Side-chain substitutions in a minibinder against a FAS1-like dehydratase domain

The target was a FAS1-like dehydratase domain-containing protein from an unclassified Sphingopyxis.

Target sequence: MNPGLFDRTTRGLSLPDVTLTVDARAVSFFAETLGMPPAPDGSAPPTFFTFVDAAADVARRRRGEPTILERIRCDQNYLLHGEESYDLMDSIRAGDRLTVRARIADFYDSSRGHLEFAVIEQSAVEEARGLLLRARRVYIHRMIA

Starting binder sequence: MKIVINFRKKLTEKQQKEANEIYERHKKAAKTEEELNFLKYIVFTAVAIKHSGVPFSFKELKR

Structure prediction before any mutation:
């Protein structure tokens, strides 16, 4: 049995907050790539936190901080699937000033130890409008060839 | 409102070609390796979402 690759000593770690402003061109680009017209009110597609999450990790790296993936020791050679779920209170909009919060919530194994899971919980809070969403992402390592 | 995105299905060759074409068209705006990697990740992720069956609008989510 492989003892697992995720760094489980990171369980419960809350990362330093990341602040960013949502670029209108990023919203338009993401919508276009999904094959959608831009929303009249500047709202991003419901799945746009995927972009924000990635941008937050870029910001972490630029500050000299480890990314989420680096902290948990995610290994792309073993990565089977990512799963994301969002609980949306409001849409992300072009021009939003977001605070992204992230916590490494949990690690667990399948009953036979063939898979290991890392659970990341995040939120995006907008300066004027408050909590926009909570997100949960599960990274999966397949431990057998 | 809740959305679940499952990336269980790998992109088909046609979908990979779609993502590569979008990436190639936009990569000229990226000036660093970090920016290139970010662009590629976003394009491939968005194409995966596009083909995943996840609702793309809030109207669809309310059903």
């Amino acid at each position: 049995m492989n003892p697992g690759l995720f760094d489980r000593t990171t369980r419960g770690l809350s990362l330093p907050d990341v602040t960013l402003t949502v670029d209108a061109r990023a919203v338009s680009f993401f919508a276009e790539t999904l094959g959608m017209p831009p929303a009249p009110d500047g709202s991003a597609p419901p799945t746009f936190f995927t972009f924000v999450d990635a941008a937050a990790d870029v910001a972490r790296r630029r500050r000299g901080e480890p990314t989420i993936l680096e902290r948990i020791r995610c290994d792309q050679n073993y990565l089977l699937h990512g799963e994301e779920s969002y609980d949306l209170m409001d849409s992300i909009r072009a021009g939003d000033r977001l605070t992204v919060r992230a916590r490494i919530a949990d690690f667990y194994d399948s009953s036979r130890g063939h898979l290991e899971f890392a659970v990341i919980e995040q939120s995006a809070v907008e300066e004027a409008r408050g909590l926009l969403l909570r997100a949960r992402r599960v990274y999966i390592h397949r431990m057998i060839a | 409102m809740k959305i679940v995105i499952n990336f269980r299905k790998k992109l088909t060759e046609k979908q990979q070609k779609e993502a590569n074409e979008i990436y190639e068209r936009h990569k000229k705006a990226a000036k660093t390796e970090e920016e290139l990697n970010f662009l590629k990740y976003i394009v491939f992720t968005a194409v995966a979402i596009k083909h995943s069956g996840v609702p793309f609008s809030f109207k669809e989510l309310k059903r």

All structures and changes in binding described here were computed rather than measured.

1. The first candidate carried K2R, E35D, V47A and I49A, and its predicted binding was far weaker than that of the starting design. Binder I49, in the second helix, had rested against target L34 and T47, whereas alanine reached only T47. Binder positions 35 and 47 lost their faint contacts. R2 made a salt bridge to target D87 and a hydrogen bond to S85, but the lost nonpolar surface may have outweighed these gains. The starting design remained the incumbent.

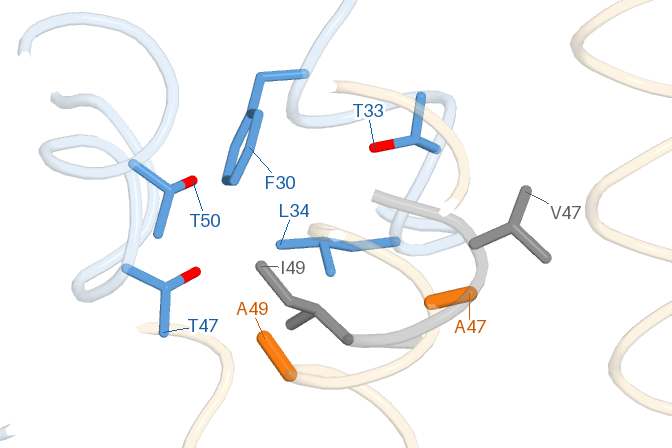
I49A and V47A near target T33, L34 and T47, with old side chains in gray, new ones in orange and target residues in blue. Here and below, any dashes link polar atoms that lie close in one sampled model; the text follows the consensus of the predictions, so the two can differ.

2. With I3T, L39A, A46K and F56H, the modelled interface deteriorated sharply. In the binder's first strand, T3 kept the backbone hydrogen bond to target Y86 but gave up isoleucine's contacts with P46 and L88. Binder A39 no longer reached target F29. K46 hydrogen-bonded to target T33 but brought a charge beside F29 and F30, while H56 added contact with target L34. Poorer hydrophobic packing was a plausible cause, though no single substitution could be blamed.

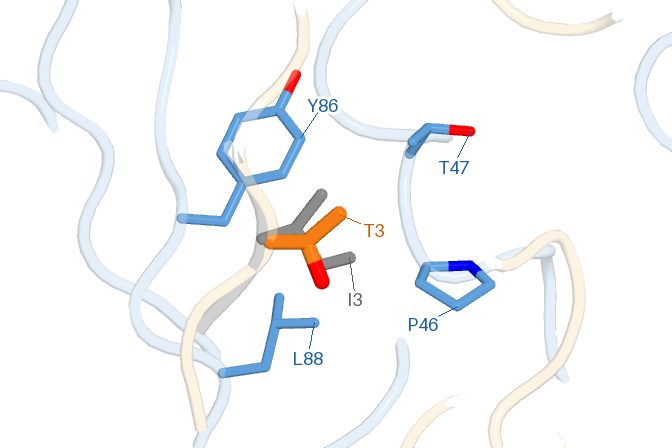
I3T beside target P46, Y86 and L88.

3. H26L with I49M was expected to reduce affinity greatly. Binder H26 had lain against target F29, and I49 against target L34 and T47. The candidate could not be placed reliably on the target, so its contacts offered no explanation.

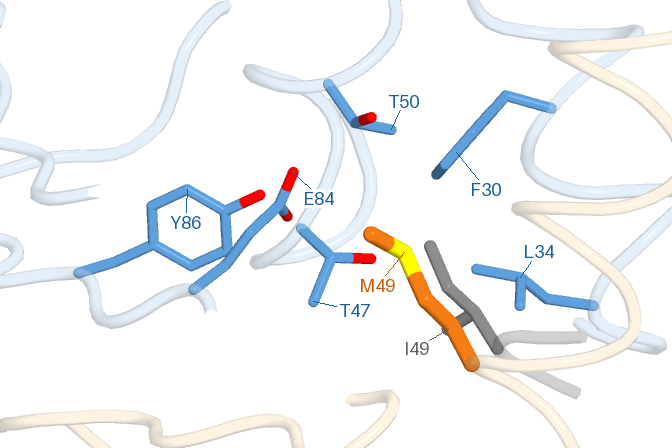
I49M among target F30, L34, T47 and Y86.

4. E35D alone left predicted binding essentially unchanged. Glutamate in the binder's second helix had only grazed target R62, and the shorter aspartate formed a salt bridge with it. Such pairs often yield little when they must compete with water, which may have applied here. The substitution was not retained.

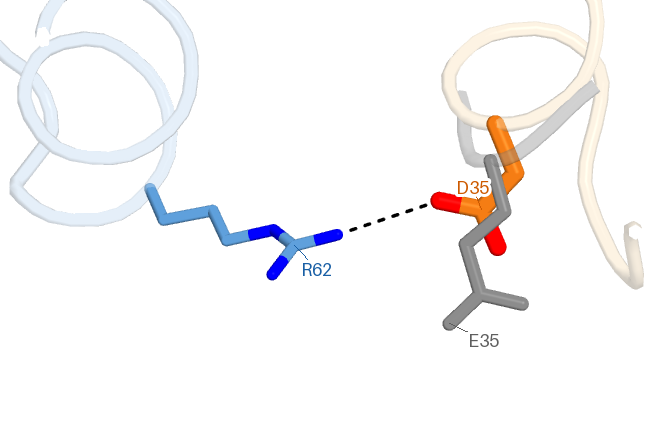
E35D next to target R62.

5. The combination of I3L, R8S, L36K and F58W was expected to enhance affinity, and it became the incumbent. Binder L3 preserved the strand pairing and the contacts with target P46 and L88, and its side chain also met T47 and Y86. In the third helix, W58 retained phenylalanine's contacts with target P46, L88 and S91, reached D90, and hydrogen-bonded to the backbone of A44. Unlike phenylalanine, tryptophan has a ring NH to donate. Binder S8 touched the target only lightly, and position 36 made no lasting contact before or after. Positions 3 and 58 were thus the likeliest contributors, although neither was tested alone.

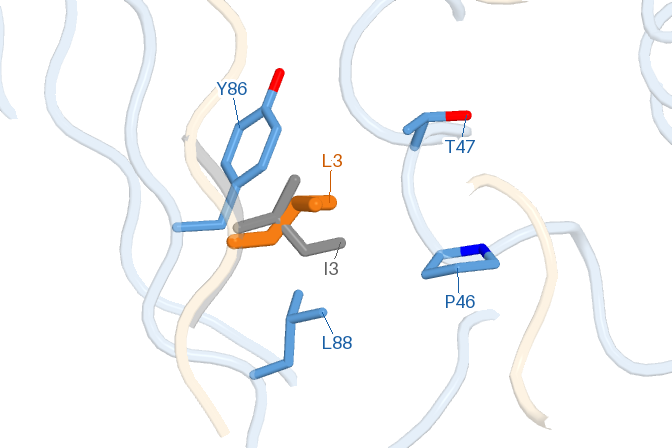
I3L among target P46, T47, Y86 and L88.

6. Applied to the new incumbent, E35D was again expected neither to help nor to hurt. A glancing contact with target R62 once more became a salt bridge, showing that a new interaction need not improve a design overall. The binder kept E35.

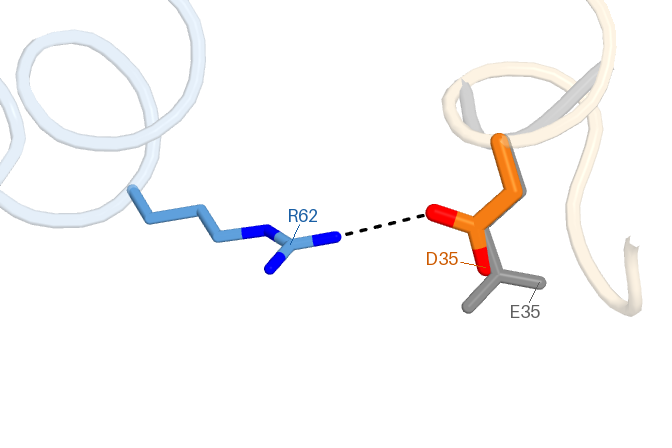
E35D and target R62.

7. Predicted binding was much weaker with Y41F and K50I. In the binder's second helix, Y41 had leaned on target A54 and K50 on target L34. Both substitutions removed polar groups, but the candidate's position on the target was too uncertain for new contacts to be read or a cause assigned.

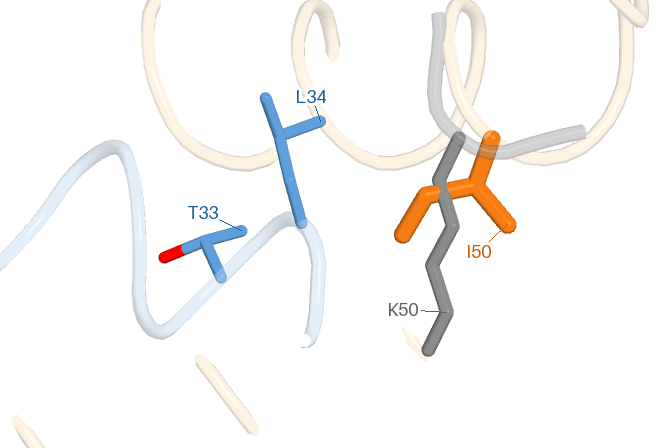
K50I near target T33 and L34.

8. F38K on its own was expected to hurt severely. Binder F38, in the second helix, had covered target F51, A54, A55 and V58, while lysine kept only F51 and A55. This nonpolar patch probably favored a broad aromatic ring over a narrow, flexible chain ending in a charge.

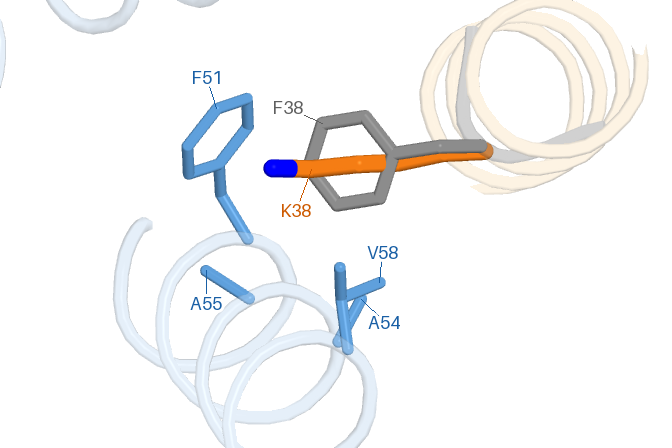
F38K against target F51, A54, A55 and V58.

9. The modelled interface deteriorated greatly under I5K, H26Y, F56Y and W58R. Binder I5 had contacted target T47 and Y86 and paired its backbone with E84, but lysine lost these interactions and merely brushed G82 and E83. R58 gave up tryptophan's whole site around target P46 and L88 for a faint touch on S43. Binder Y56 lost target L34, while Y26 gained a hydrogen bond to target E32. Placing charges at two hydrophobic anchors was the likeliest cause.

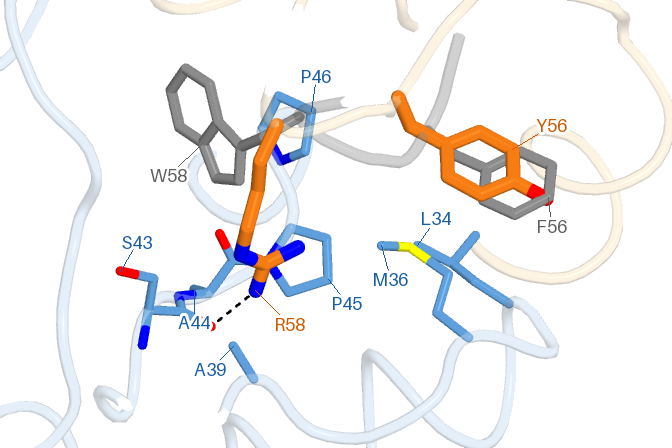
W58R and F56Y near target L34, M36, S43, A44 and P46.

10. Together, L3H, I5N, F38N and I42V were expected to reduce affinity drastically. Binder L3 and I5 had both met target T47 and Y86, and F38 and I42 had shared target F51. No trustworthy bound arrangement emerged, perhaps because nonpolar side chains in both the strand and the helix had become polar or smaller at once.

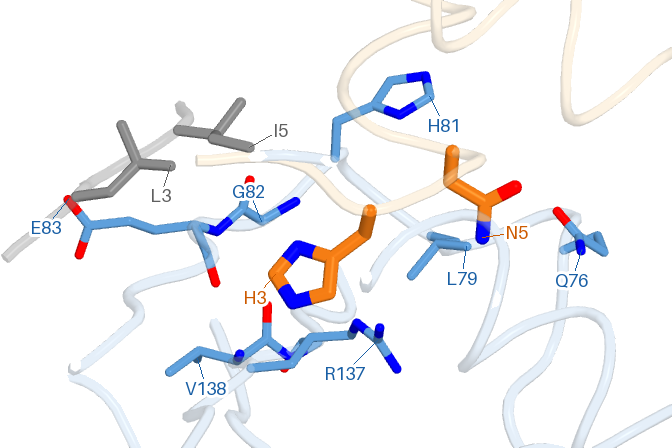
L3H and I5N, with the variant laid onto the earlier design's pose, shown with target H81, G82, E83 and Y139.

11. The modelled interface improved with Y41H and R63Q, and both were carried forward. Binder Y41 had rested on target A54, which histidine scarcely reached. The binder's last residue had no persistent target contact as either arginine or glutamine. The contacts did not explain the gain, though they suggested that tyrosine's hold on A54 was dispensable.

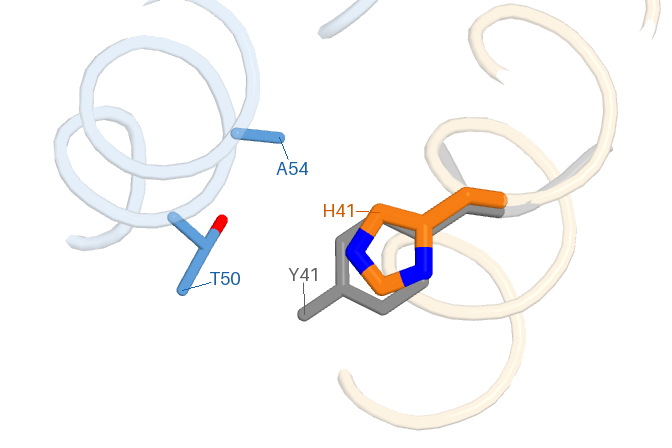
Y41H near target T50 and A54.

12. F56L was expected to help, and this candidate became the incumbent. In the loop before the binder's third helix, phenylalanine had touched target L34 and M36, whereas leucine touched only M36. The smaller aliphatic side chain may have fitted more comfortably beside the methionine, but the contacts alone did not account for the improvement.

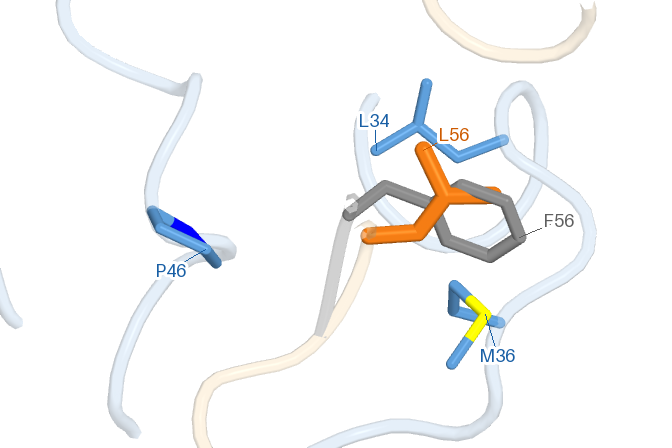
F56L near target L34, M36 and P46.

13. E34A made no appreciable difference to predicted binding. Binder E34, in the second helix, had lain against target V58 and R62 and formed a salt bridge with the latter. Alanine lost these interactions, suggesting, as E35D had, that pairing with R62 contributed little. The incumbent kept E34.

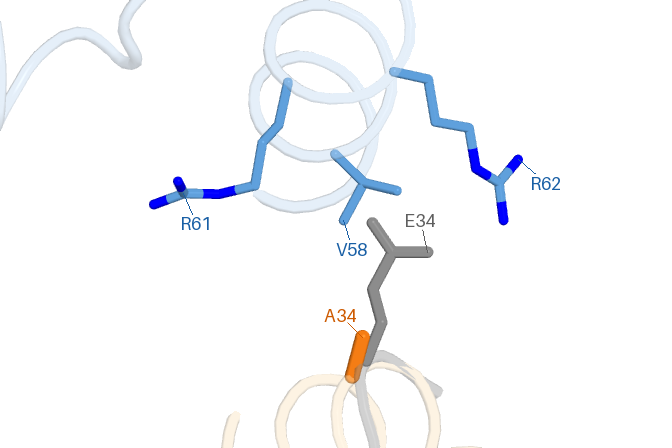
E34A near target V58, R61 and R62.

14. Predicted binding was weaker with L3F and L61F. Binder F3 met the same target residues as leucine had, namely P46, T47, Y86 and L88, and F61 in the third helix still met P46. The two rings gained no new partners and may have crowded the space around that proline. Elsewhere, binder N6 gained contact with target E83, and binder E34 lay less closely against target R62.

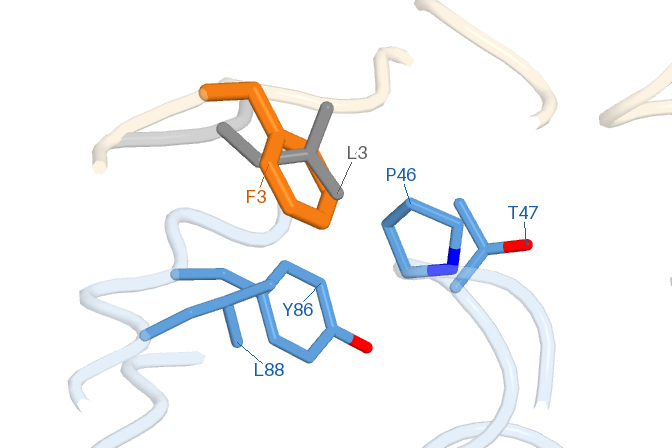
L3F among target P46, T47, Y86 and L88.

15. A candidate bearing M1L, H26Q, L56I and L61F was expected to reduce affinity. Binder L1 kept the backbone hydrogen bond to target L88, and Q26 stayed against target F29. Binder I56 added target L34 to its contact with M36, and F61 added target L88 to its contact with P46. These broader contacts did not explain the decline. L61F was shared with the previous candidate, which made it a suspect without isolating its effect.

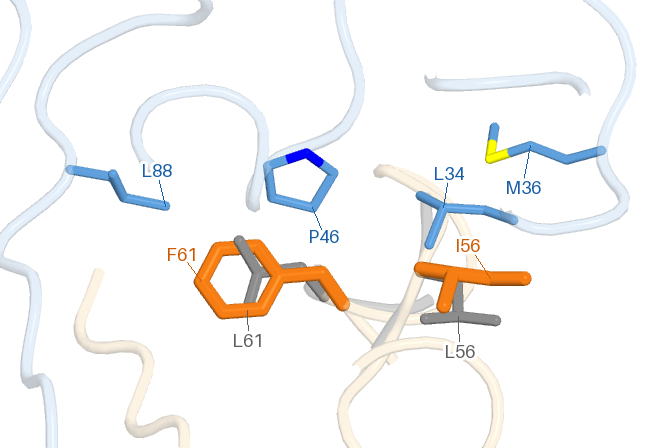
L56I and L61F near target L34, M36, P46 and L88.

16. With A46L, the modelled interface neither improved nor deteriorated appreciably. Alanine in the binder's second helix had touched target F30 and T33, and leucine extended to F29 and L34 as well. However, binder K50 lost target L34 and binder L56 lost target M36. The larger side chain seemed to gain contact at its neighbors' expense, and it was not retained.

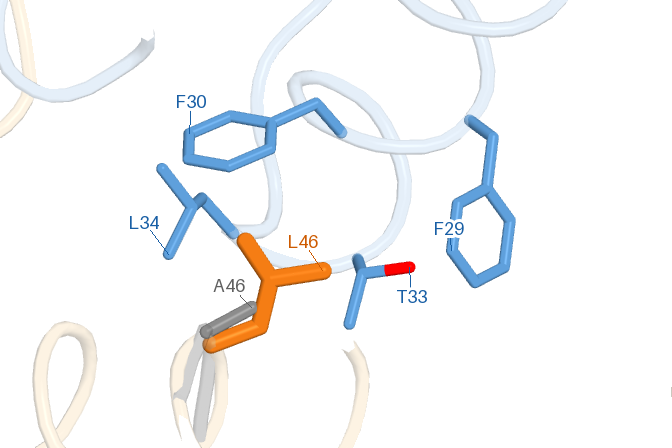
A46L among target F29, F30, T33 and L34.

17. N6H with L61I was expected to hurt. Binder N6 had grazed target G82, whereas histidine lay against E83, and I61 kept leucine's contact with target P46. Along the binder strand, K2, L3 and V4 lost packing against target D87, T47 and S85, respectively. A subtle shift of the strand may have been responsible, and either substitution could have caused it.

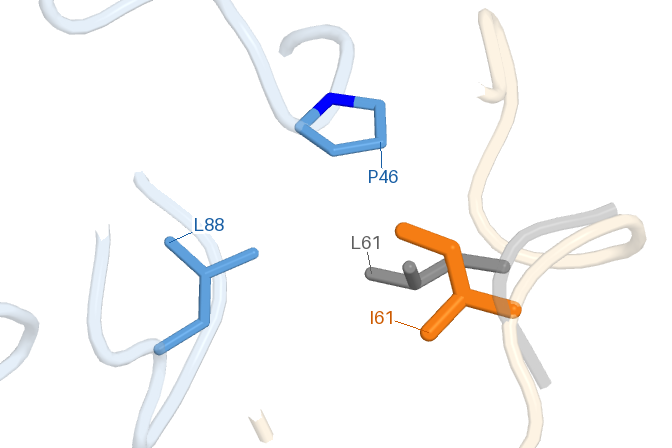
L61I near target P46 and L88.

18. Predicted binding stayed about the same with H26R. Arginine in the binder's first helix preserved histidine's contact with target F29 and added a salt bridge to target E32. As at target R62, an added charge pair brought no clear benefit, and the incumbent stood.

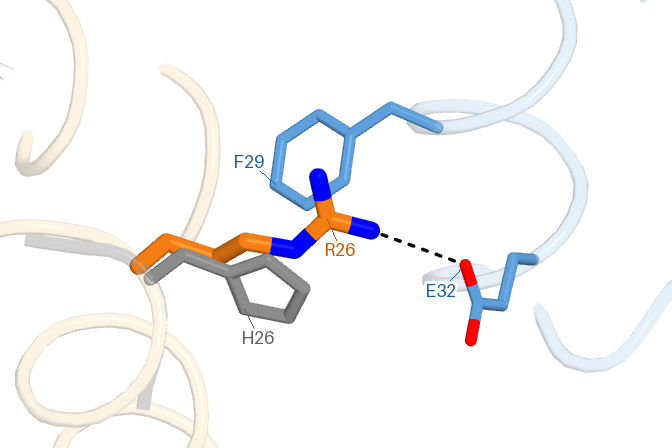
H26R beside target F29 and E32.

The best design overall was candidate 12, which differed from the start by I3L, R8S, L36K, Y41H, F56L, F58W and R63Q. Its interface was modelled with confidence, and its predicted binding was far stronger than that of the starting design.

Final binder sequence: MKLVINFSKKLTEKQQKEANEIYERHKKAAKTEEEKNFLKHIVFTAVAIKHSGVPLSWKELKQ

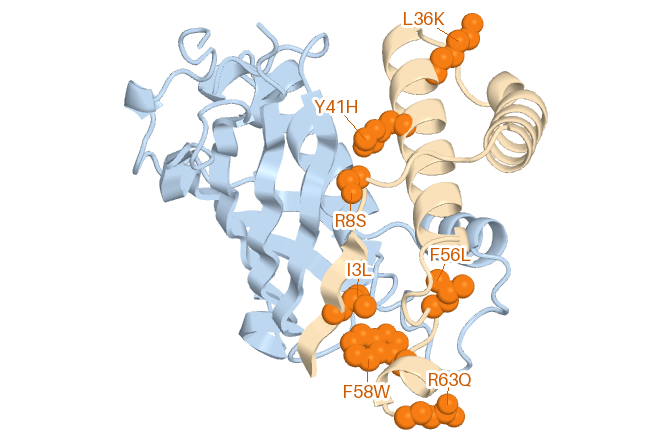
The final complex, with the target in pale blue, the binder in pale orange and the side chains that differ from the start as orange spheres.

The predictions favored a binder whose first strand paired with the target strand running from H81 to L88, with aliphatic side chains at binder positions 3 and 5 against target T47 and Y86. Around target P46 and L88, the best model placed binder L3 and W58, with L61 also on the proline and the tryptophan hydrogen-bonded to the target backbone at A44. Leucine was preferred to phenylalanine at binder position 56, beside target M36.

On the second helix, the predictions favored aromatic F38 over target F51, A54, A55 and V58, and this was the anchor most clearly established by a single substitution. Nonpolar binder residues 39, 42, 43, 46 and 49 completed the face against target F29, F30, T33, L34, T47, T50 and F51, with either alanine or leucine tolerated at position 46.

The changes to avoid, by these predictions, were charged or polar side chains at binder positions 3, 5, 38 and 58, truncation at 39 or 49, and replacement of L61, although all but F38K were seen only in combinations. Salt bridges to target R62 or E32 offered little expected gain in affinity, so the computed results favored preserving the strand pairing and well-fitted hydrophobic contacts over adding charge pairs.